The target, a bacterial YEATS domain-containing protein: MNLRLRNAWKYTGDDLWDWRVFLEDDGTGDLDEVEWVEYLLHPTFPQPRRIRKDRDSQFSLSTRGWGVFLIRAFAHTRDGEKIKLQHQLHLSYDPEEGETD

The starting design, a 90-residue minibinder: NSGRLRMGRNFDALSEKRQRRFARLMVAFLERMLRRYDYPVLQAFLREMIARLKAALAIEDADAFRKKASAVVEEVRHAGGPELSPNDLQ

This is the structural model for those sequences.
Amino acid sequence: MNLRLRNAWKYTGDDLWDWRVFLEDDGTGDLDEVEWVEYLLHPTFPQPRRIRKDRDSQFSLSTRGWGVFLIRAFAHTRDGEKIKLQHQLHLSYDPEEGETD
Amino acid sequence: NSGRLRMGRNFDALSEKRQRRFARLMVAFLERMLRRYDYPVLQAFLREMIARLKAALAIEDADAFRKKASAVVEEVRHAGGPELSPNDLQ
Repeated sequence: MNLRLRNAWKYTGDDLWDWRVFLEDDGTGDLDEVEWVEYLLHPTFPQPRRIRKDRDSQFSLSTRGWGVFLIRAFAHTRDGEKIKLQHQLHLSYDPEEGETD
Repeated sequence: NSGRLRMGRNFDALSEKRQRRFARLMVAFLERMLRRYDYPVLQAFLREMIARLKAALAIEDADAFRKKASAVVEEVRHAGGPELSPNDLQ
């Protein structure tokens, strides 16, 4: 299974960002094998376990904050597998940057 | 700009004068967040970080200040749980 997390962000001033994290298959089609994703955020987020089921958004989770941390997630597949994923959240003040590779 | 914190700055590489200014800016930032968000877990975290940073600022010794302030700065960089929007709860 070729799955990874990416994040995108937008600096909104006052040391705050809008950001989202989402699943990426790099064109393999493996996203279609995923039923839902659970994200584990820093404990200072309300409801730090977030469930996303929207394939059309690449199981995207959008929120807002200032801090960066290691995002953990589990992708739950149609055949019952649970795939552990990790991603270091990236935020930048640079207005020309807005997404990880 | 006087309130511009620049969260990604390398705190340990700053001079003591700049470290103390950064710590004061961070207190101001954390106090703004404490007023903005009505979420008890975050509020408790912010109150603790503010208290520790103010205690660090009362330390005269530069190395002792830096060690204590640096720990707070690092913990703050990992946090940032704003109020959920309705769209995030789907």

The site on the target comprised two loops, His42 to Gln47 and Trp66 to Phe69, together with Asp15, Leu16, Tyr93 and the basic strand residues Arg50, Arg52 and Arg64. The binder's Met7, Phe29, Met33, Leu46 and Val76 gathered around the target's Trp66, while the tail following its third helix ran along both loops. All structures and effects described here came from computational predictions of the interface, and none was measured.

## Round 1: positions 82 and 84

Valine in place of the binder's Pro82, with serine in place of Leu84, was predicted to be beneficial. Proline had rested against the target's Phe45 and Arg64. Valine lay against Arg64 and Trp66 and formed a backbone-to-backbone hydrogen bond with Arg64, while the binder's Gly80 gained a similar bond with Trp66. Proline lacks an amide hydrogen, so replacing it plausibly improved this pairing. Ser84 gave up leucine's contacts with the target's Pro46, Gln47 and Arg50. Both mutations were carried forward.

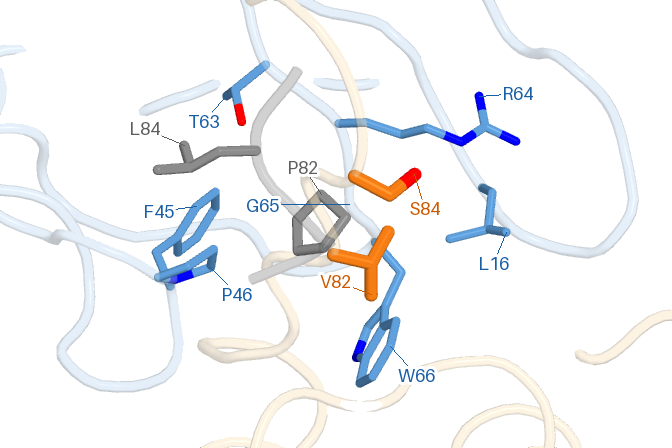
Valine in place of Pro82 and serine in place of Leu84, with old side chains gray, new ones orange and target residues, including Arg64 and Trp66, blue. The close-ups each come from a single predicted structure, whose polar contacts are dashed; the text counts only contacts that most of the models share.

## Round 2: positions 29 and 89

Isoleucine in place of Phe29 and glutamine in place of Leu89 were predicted to be strongly deleterious relative to the best design so far. The aromatic ring had lain against the target's Asp15 and Trp66, whereas isoleucine only grazed Asp15. The binder shifted, and its Met7 lost hold of the target's Trp66 and Tyr93. Position 89 made no lasting contact in either form, which left the missing ring as the likelier cause.

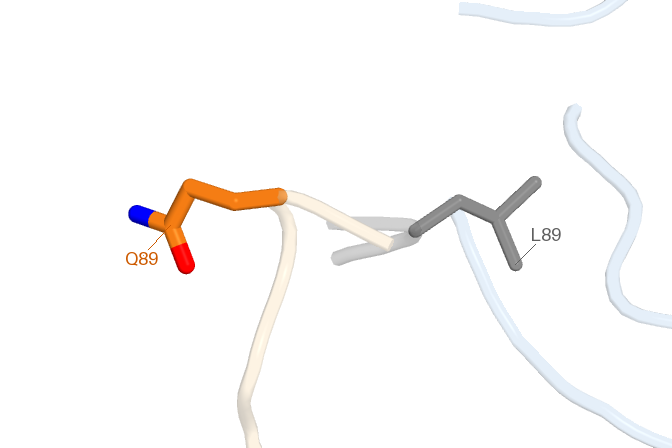
Glutamine in place of Leu89, with the old binder laid onto the new pose and no target residue near enough to draw.

## Round 3: positions 33, 79, 83 and 88

Tyrosine in place of Met33, asparagine in place of Ala79, methionine in place of Glu83 and serine in place of Asp88 were together predicted to be severely deleterious. The binder could not be placed reliably, so its new contacts were unknown. Met33 had touched the target's Leu16 and Trp66, and Ala79 had engaged both target loops, making those two mutations the main suspects.

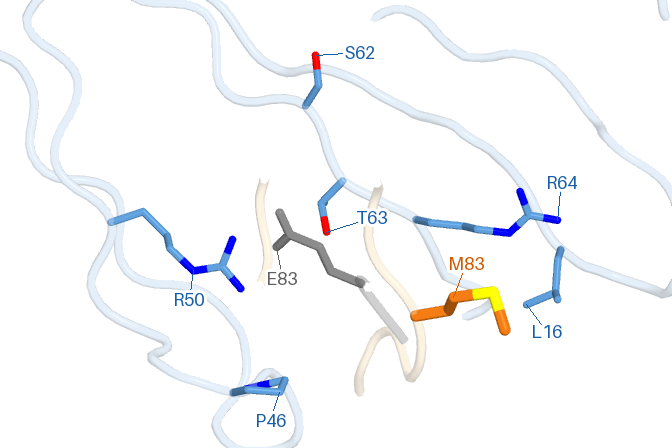
Methionine in place of Glu83, with target residues including Pro46, Arg50 and Arg64.

## Round 4: positions 87 and 89

With tyrosine in place of Asn87 and lysine in place of Leu89, the predicted effect was deleterious. Asn87 had brushed the target's Arg50 and Arg52, and neither new side chain found a steady partner. Added positive charge may have suited this basic region poorly, but the contacts explained little.

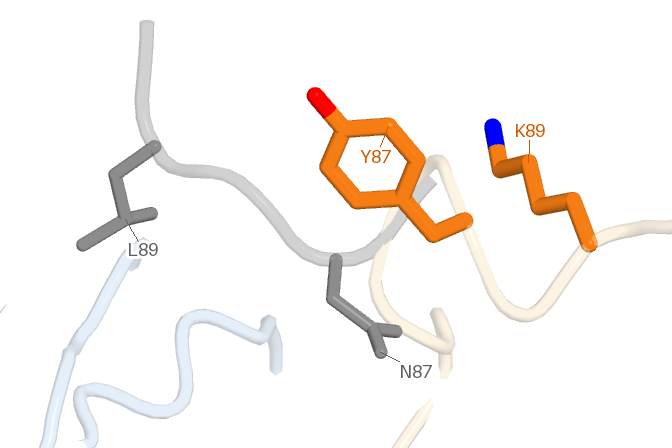
Tyrosine in place of Asn87 and lysine in place of Leu89, with the old binder laid onto the new pose and no target residue in range.

## Round 5: positions 46 and 81

Isoleucine in place of Leu46, paired with serine in place of Gly81, was predicted to be highly deleterious. Leucine had leaned on the target's Trp66, which its isomer scarcely reached. New contacts from Ser81 to the target's Phe45 and from Val82 to its Leu16 did not compensate. Branching nearer the backbone may have loosened the fit around the tryptophan, or the tail may have needed glycine's flexibility.

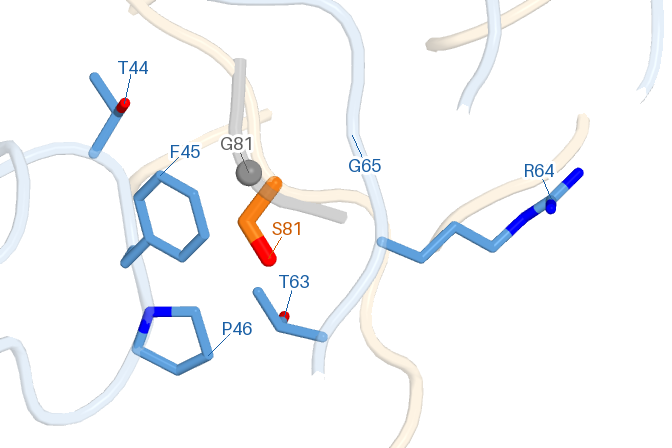
Serine in place of Gly81, with the target's Thr44 to Pro46 and Thr63 to Gly65.

## Round 6: positions 37, 83, 87 and 88

This round put isoleucine in place of Tyr37, tyrosine in place of Glu83, glutamine in place of Asn87 and serine in place of Asp88, and was predicted to be strongly deleterious. Ile37 lost a light touch on the target's Leu16 and Arg64, Tyr83 only skimmed that arginine, and the binder's Val82 stopped packing against it. Ser88 did gain a backbone hydrogen bond to the target's Arg52. Removing two acidic side chains near the target's arginines may have weakened electrostatic attraction.

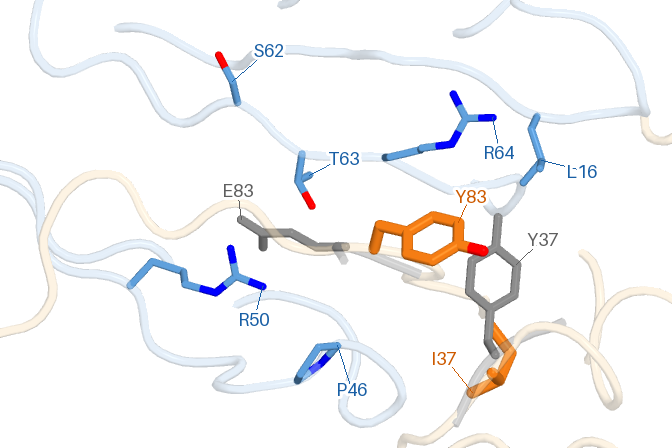
Tyrosine in place of Glu83 and isoleucine in place of Tyr37, with target residues including Leu16, Arg50 and Arg64.

## Round 7: positions 1, 79, 82 and 88

Proline in place of Asn1, glycine in place of Ala79, and leucine in place of both Val82 and Asp88 were predicted to be deleterious. Leu82 kept the backbone pairing with the target's Arg64 and reached its Leu16 and Gly65. Gly79, however, lost alanine's contact with the target's Thr44 and its bond with Gly67. Positions 1 and 88 stayed free of the target. One reading was that alanine's methyl group helped seat the tail.

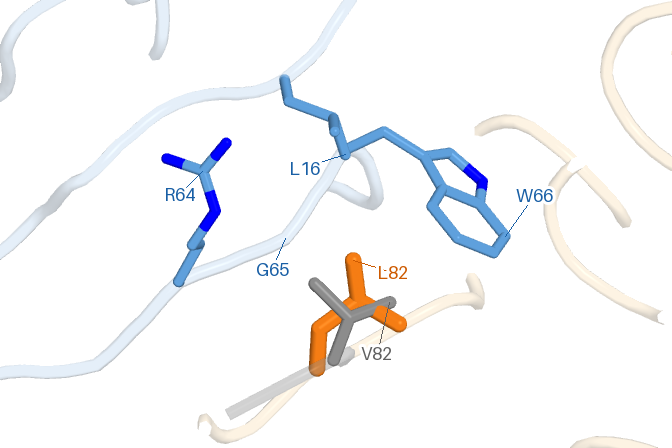
Leucine in place of Val82, with the target's Leu16, Arg64, Gly65 and Trp66.

## Round 8: positions 79 and 82

For glutamine in place of Ala79 and glutamate in place of Val82, the prediction was strongly deleterious. Gln79 kept alanine's interactions and added others, including a hydrogen bond to the target's Thr44, but neighbouring Gly80 lost its own bond to that threonine. Glu82 still touched the target's Arg64, without the backbone pairing or the contact with Trp66. The added side-chain contacts seemed a poor exchange for backbone bonds.

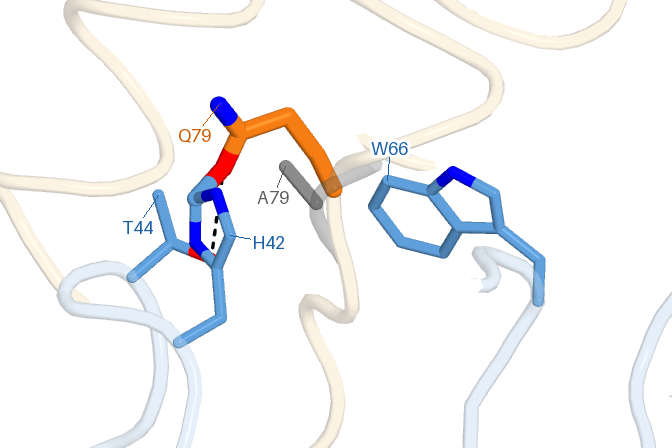
Glutamine in place of Ala79, with the target's His42, Thr44 and Trp66.

## Round 9: positions 6, 29, 77 and 87

Tyrosine in place of Arg6, valine in place of Phe29, lysine in place of Arg77 and aspartate in place of Asn87 made a set predicted to be highly deleterious. Val29 no longer reached the target's Asp15 or Trp66, and the binder's Met7 again slipped off that tryptophan, although Tyr6 now met it. Lys77 preserved the backbone bond with the target's Val68, and Asp87 had no steady partner. The echo of round 2 suggested that smaller, branched side chains could not replace the ring at position 29.

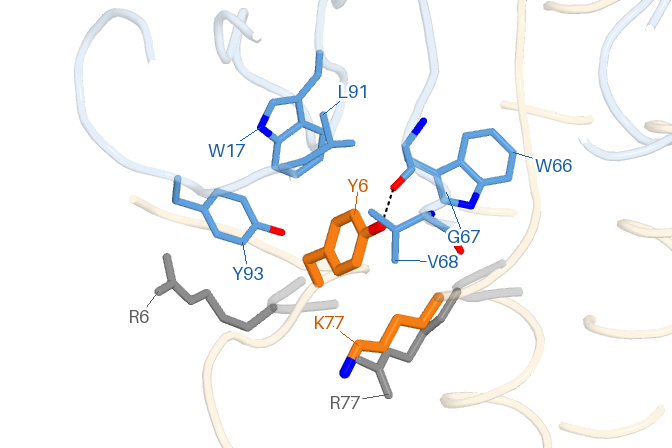
Tyrosine in place of Arg6 and lysine in place of Arg77, with target residues including Trp66, Val68 and Tyr93.

## Round 10: positions 5, 36, 80 and 89

Phenylalanine in place of Leu5, aspartate in place of Arg36, lysine in place of Gly80 and threonine in place of Leu89 were predicted to be severely deleterious. Lys80 lay against the target's His42 and Phe45 but forfeited glycine's backbone bonds with Thr44 and Trp66. The binder's Ala79 and Val82 also lost contacts, as though the lysine had pushed the tail out of position. The other new residues touched lightly at most, and a new salt bridge from the binder's Asp88 to the target's Arg50 was no remedy.

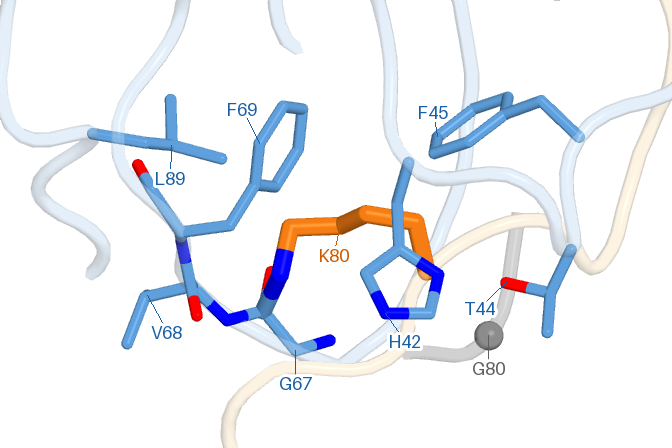
Lysine in place of Gly80, with target residues including His42, Thr44 and Phe45.

## Round 11: positions 8, 77, 78 and 85

Leucine in place of Gly8, glutamine in place of Arg77, asparagine in place of His78 and aspartate in place of Ser85 were predicted to be beneficial. Two previously idle positions joined the interface. Leu8 settled against the target's hydrophobic Trp17, Leu91 and Tyr93, with a backbone hydrogen bond to the tyrosine. Asp85 formed a salt bridge with the target's Arg52, lay against its Gln47 and Arg50, and made a backbone bond to Gln47.

Gln77 kept the pairing with the target's Val68, while Asn78 lost a backbone bond to the target's His42, and Ala79 lost one to its Trp66. Leu8 and Asp85 offered the likeliest explanation for the gain, though neither was tested alone. All four mutations were carried forward.

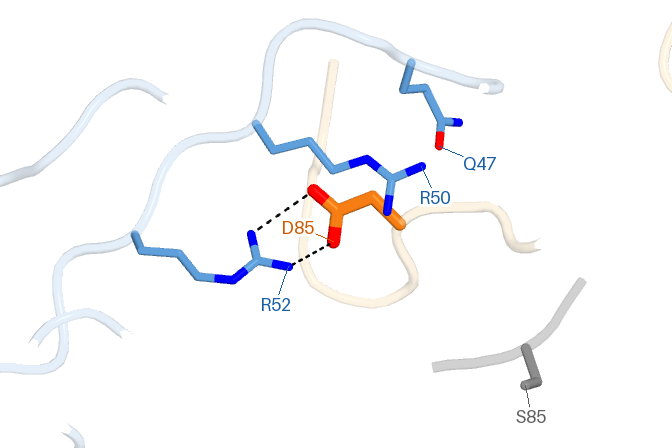
Aspartate in place of Ser85, with the target's Gln47, Arg50 and Arg52 and the old binder laid onto the new pose.

## Round 12: positions 32 and 42

Against the new best design so far, glutamate in place of Arg32 and glutamine in place of Leu42 were predicted to be roughly neutral. Position 32 stayed clear of the target, and position 42 only brushed its Thr44 and Trp66 in either form, which probably accounted for the tolerance. Neither mutation was kept.

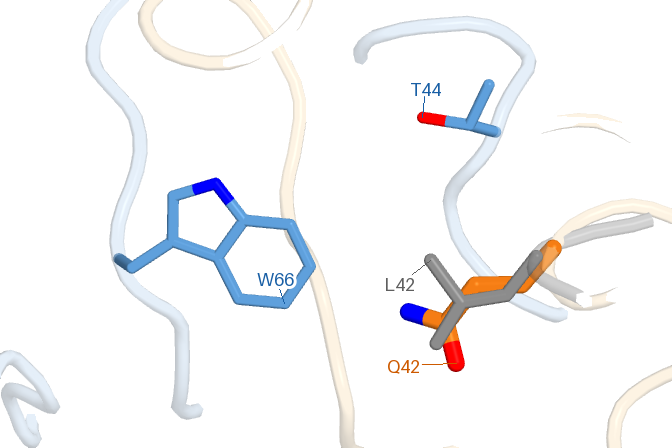
Glutamine in place of Leu42, with the target's Thr44 and Trp66.

## Round 13: positions 79 and 90

Leucine in place of Ala79, with asparagine in place of Gln90, was predicted to be strongly deleterious. Alanine had fitted against the target's His42 and Thr44 and paired with Gly67, whereas leucine met Phe45 instead. The binder's Gly80 lost its backbone bonds as well. Since position 90 made no lasting contact, excess bulk at position 79 was the probable cause.

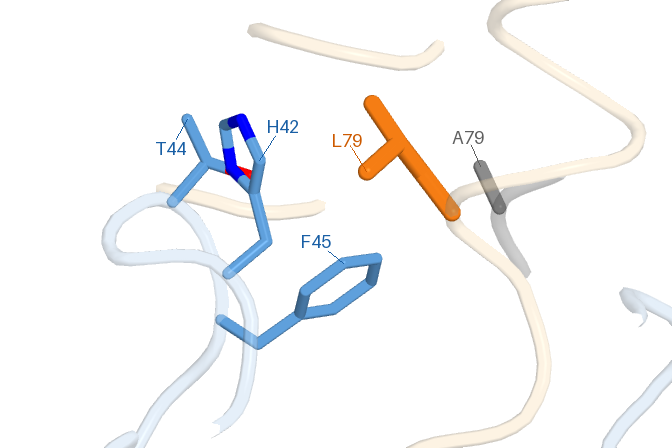
Leucine in place of Ala79, with the target's His42, Thr44 and Phe45.

## Round 14: positions 5, 25, 58 and 82

With phenylalanine in place of Leu5, asparagine in place of Leu25, lysine in place of Ala58 and proline in place of Val82, the predicted effect was deleterious. The first three positions had little or no contact with the target. Pro82 touched the target's Leu16 and Trp66 but lost the pairing with Arg64, and the binder's Gly80 lost its bond with Trp66. This reversal of round 1 supported a role for the amide hydrogen at position 82.

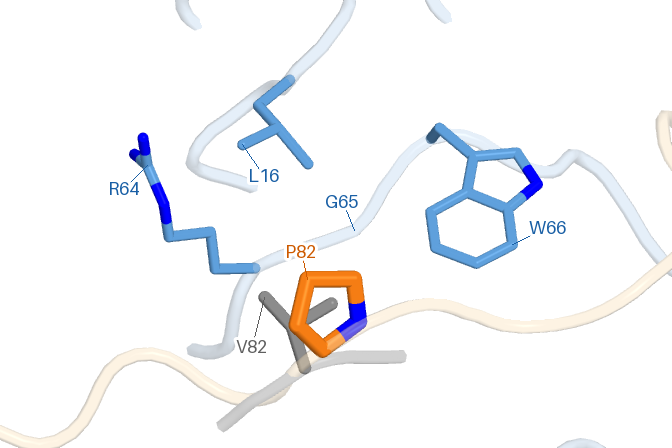
Proline in place of Val82, with the target's Leu16, Arg64, Gly65 and Trp66.

## Round 15: positions 29 and 81

Lysine in place of Phe29 and tyrosine in place of Gly81 were predicted to be highly deleterious. Lys29 formed salt bridges with the target's Asp14 and Asp15 but abandoned Trp66. Tyr81 spread over the target's Phe45 and Arg64 to Trp66, while the binder's Leu8, Leu46 and Ala79 all lost packing. Charge pairing and added bulk apparently did not make up for the disturbed fit.

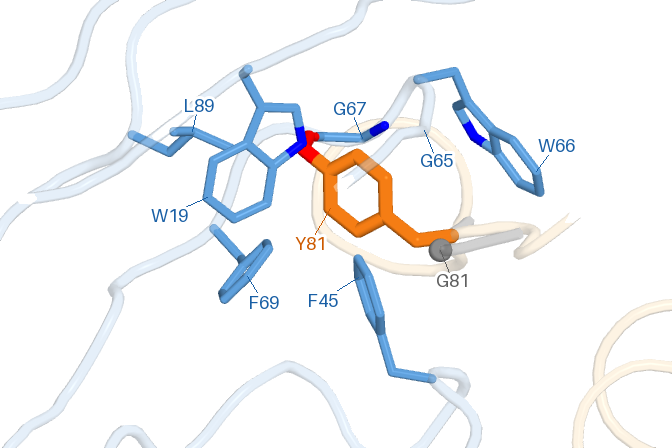
Tyrosine in place of Gly81, with target residues including Trp19, Phe45 and Trp66.

## Round 16: positions 6 and 42

Putting leucine in place of Arg6 and phenylalanine in place of Leu42 was predicted to be deleterious. Leu6 exchanged packing against the target's Tyr93 for backbone bonds to its Asp15 and Tyr93. Phe42 reached the target's Trp66, but the binder's Leu46 and Val82 lost contact with it, so the new ring may have displaced better partners.

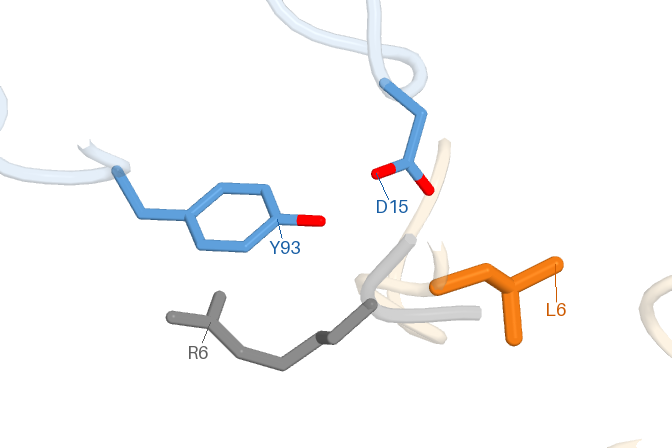
Leucine in place of Arg6, with the target's Asp15 and Tyr93.

## Round 17: positions 5 and 79

Methionine in place of Leu5 and arginine in place of Ala79 were predicted to be severely deleterious. Met5 sat more closely against the target's Asp15. Arg79 retained contact with the target's His42 but lost Thr44 and Gly67, and farther along the tail Asp85 parted from the target's Gln47 and Arg50. A large residue at position 79 again appeared to unseat the tail.

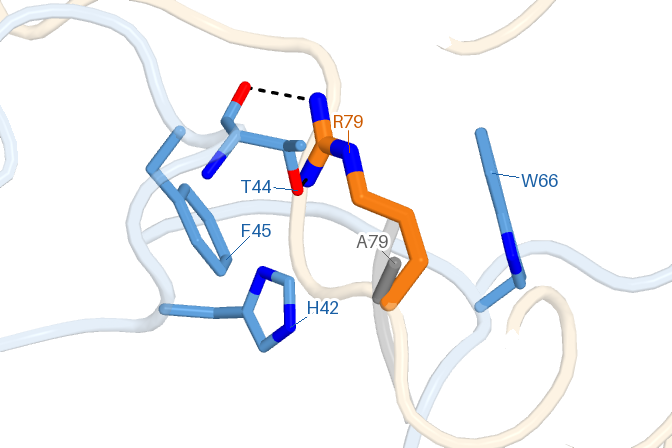
Arginine in place of Ala79, with the target's His42, Thr44, Phe45 and Trp66.

## The resulting design

The best design overall combined the mutations of rounds 1 and 11 and was predicted to be far better than the start, with a confidently modelled interface.

Its sequence: NSGRLRMLRNFDALSEKRQRRFARLMVAFLERMLRRYDYPVLQAFLREMIARLKAALAIEDADAFRKKASAVVEEVQNAGGVESDPNDLQ

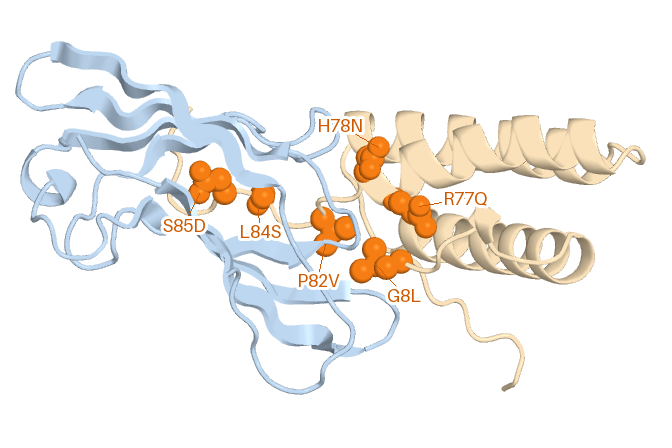
The whole final complex, with the target pale blue, the binder pale orange and side chains that differ from the start as orange spheres.

## What the target wanted

The predictions favored a binder whose backbone at positions 77, 79, 80 and 82 paired with the target's Val68, Gly67, Trp66 and Arg64. That segment fared best with alanine at 79, glycine at 80 and 81, and valine at 82. Around the target's Trp66, they favored an aromatic ring at binder position 29, supported by the nonpolar Met7, Met33 and Leu46. On the flanks, the preferred design set hydrophobic Leu8 against the target's Trp17, Leu91 and Tyr93, and acidic Asp85 beside its Arg50 and Arg52.

The predictions disfavored larger residues at binder positions 79 to 81, proline at 82, loss of the ring at 29 and, more tentatively, removal of negative charge from the tail. Because mutations always came in groups, these preferences remained inferences. Across the rounds, new contacts rarely paid when they cost the backbone pairing or the close fit around the target's Trp66.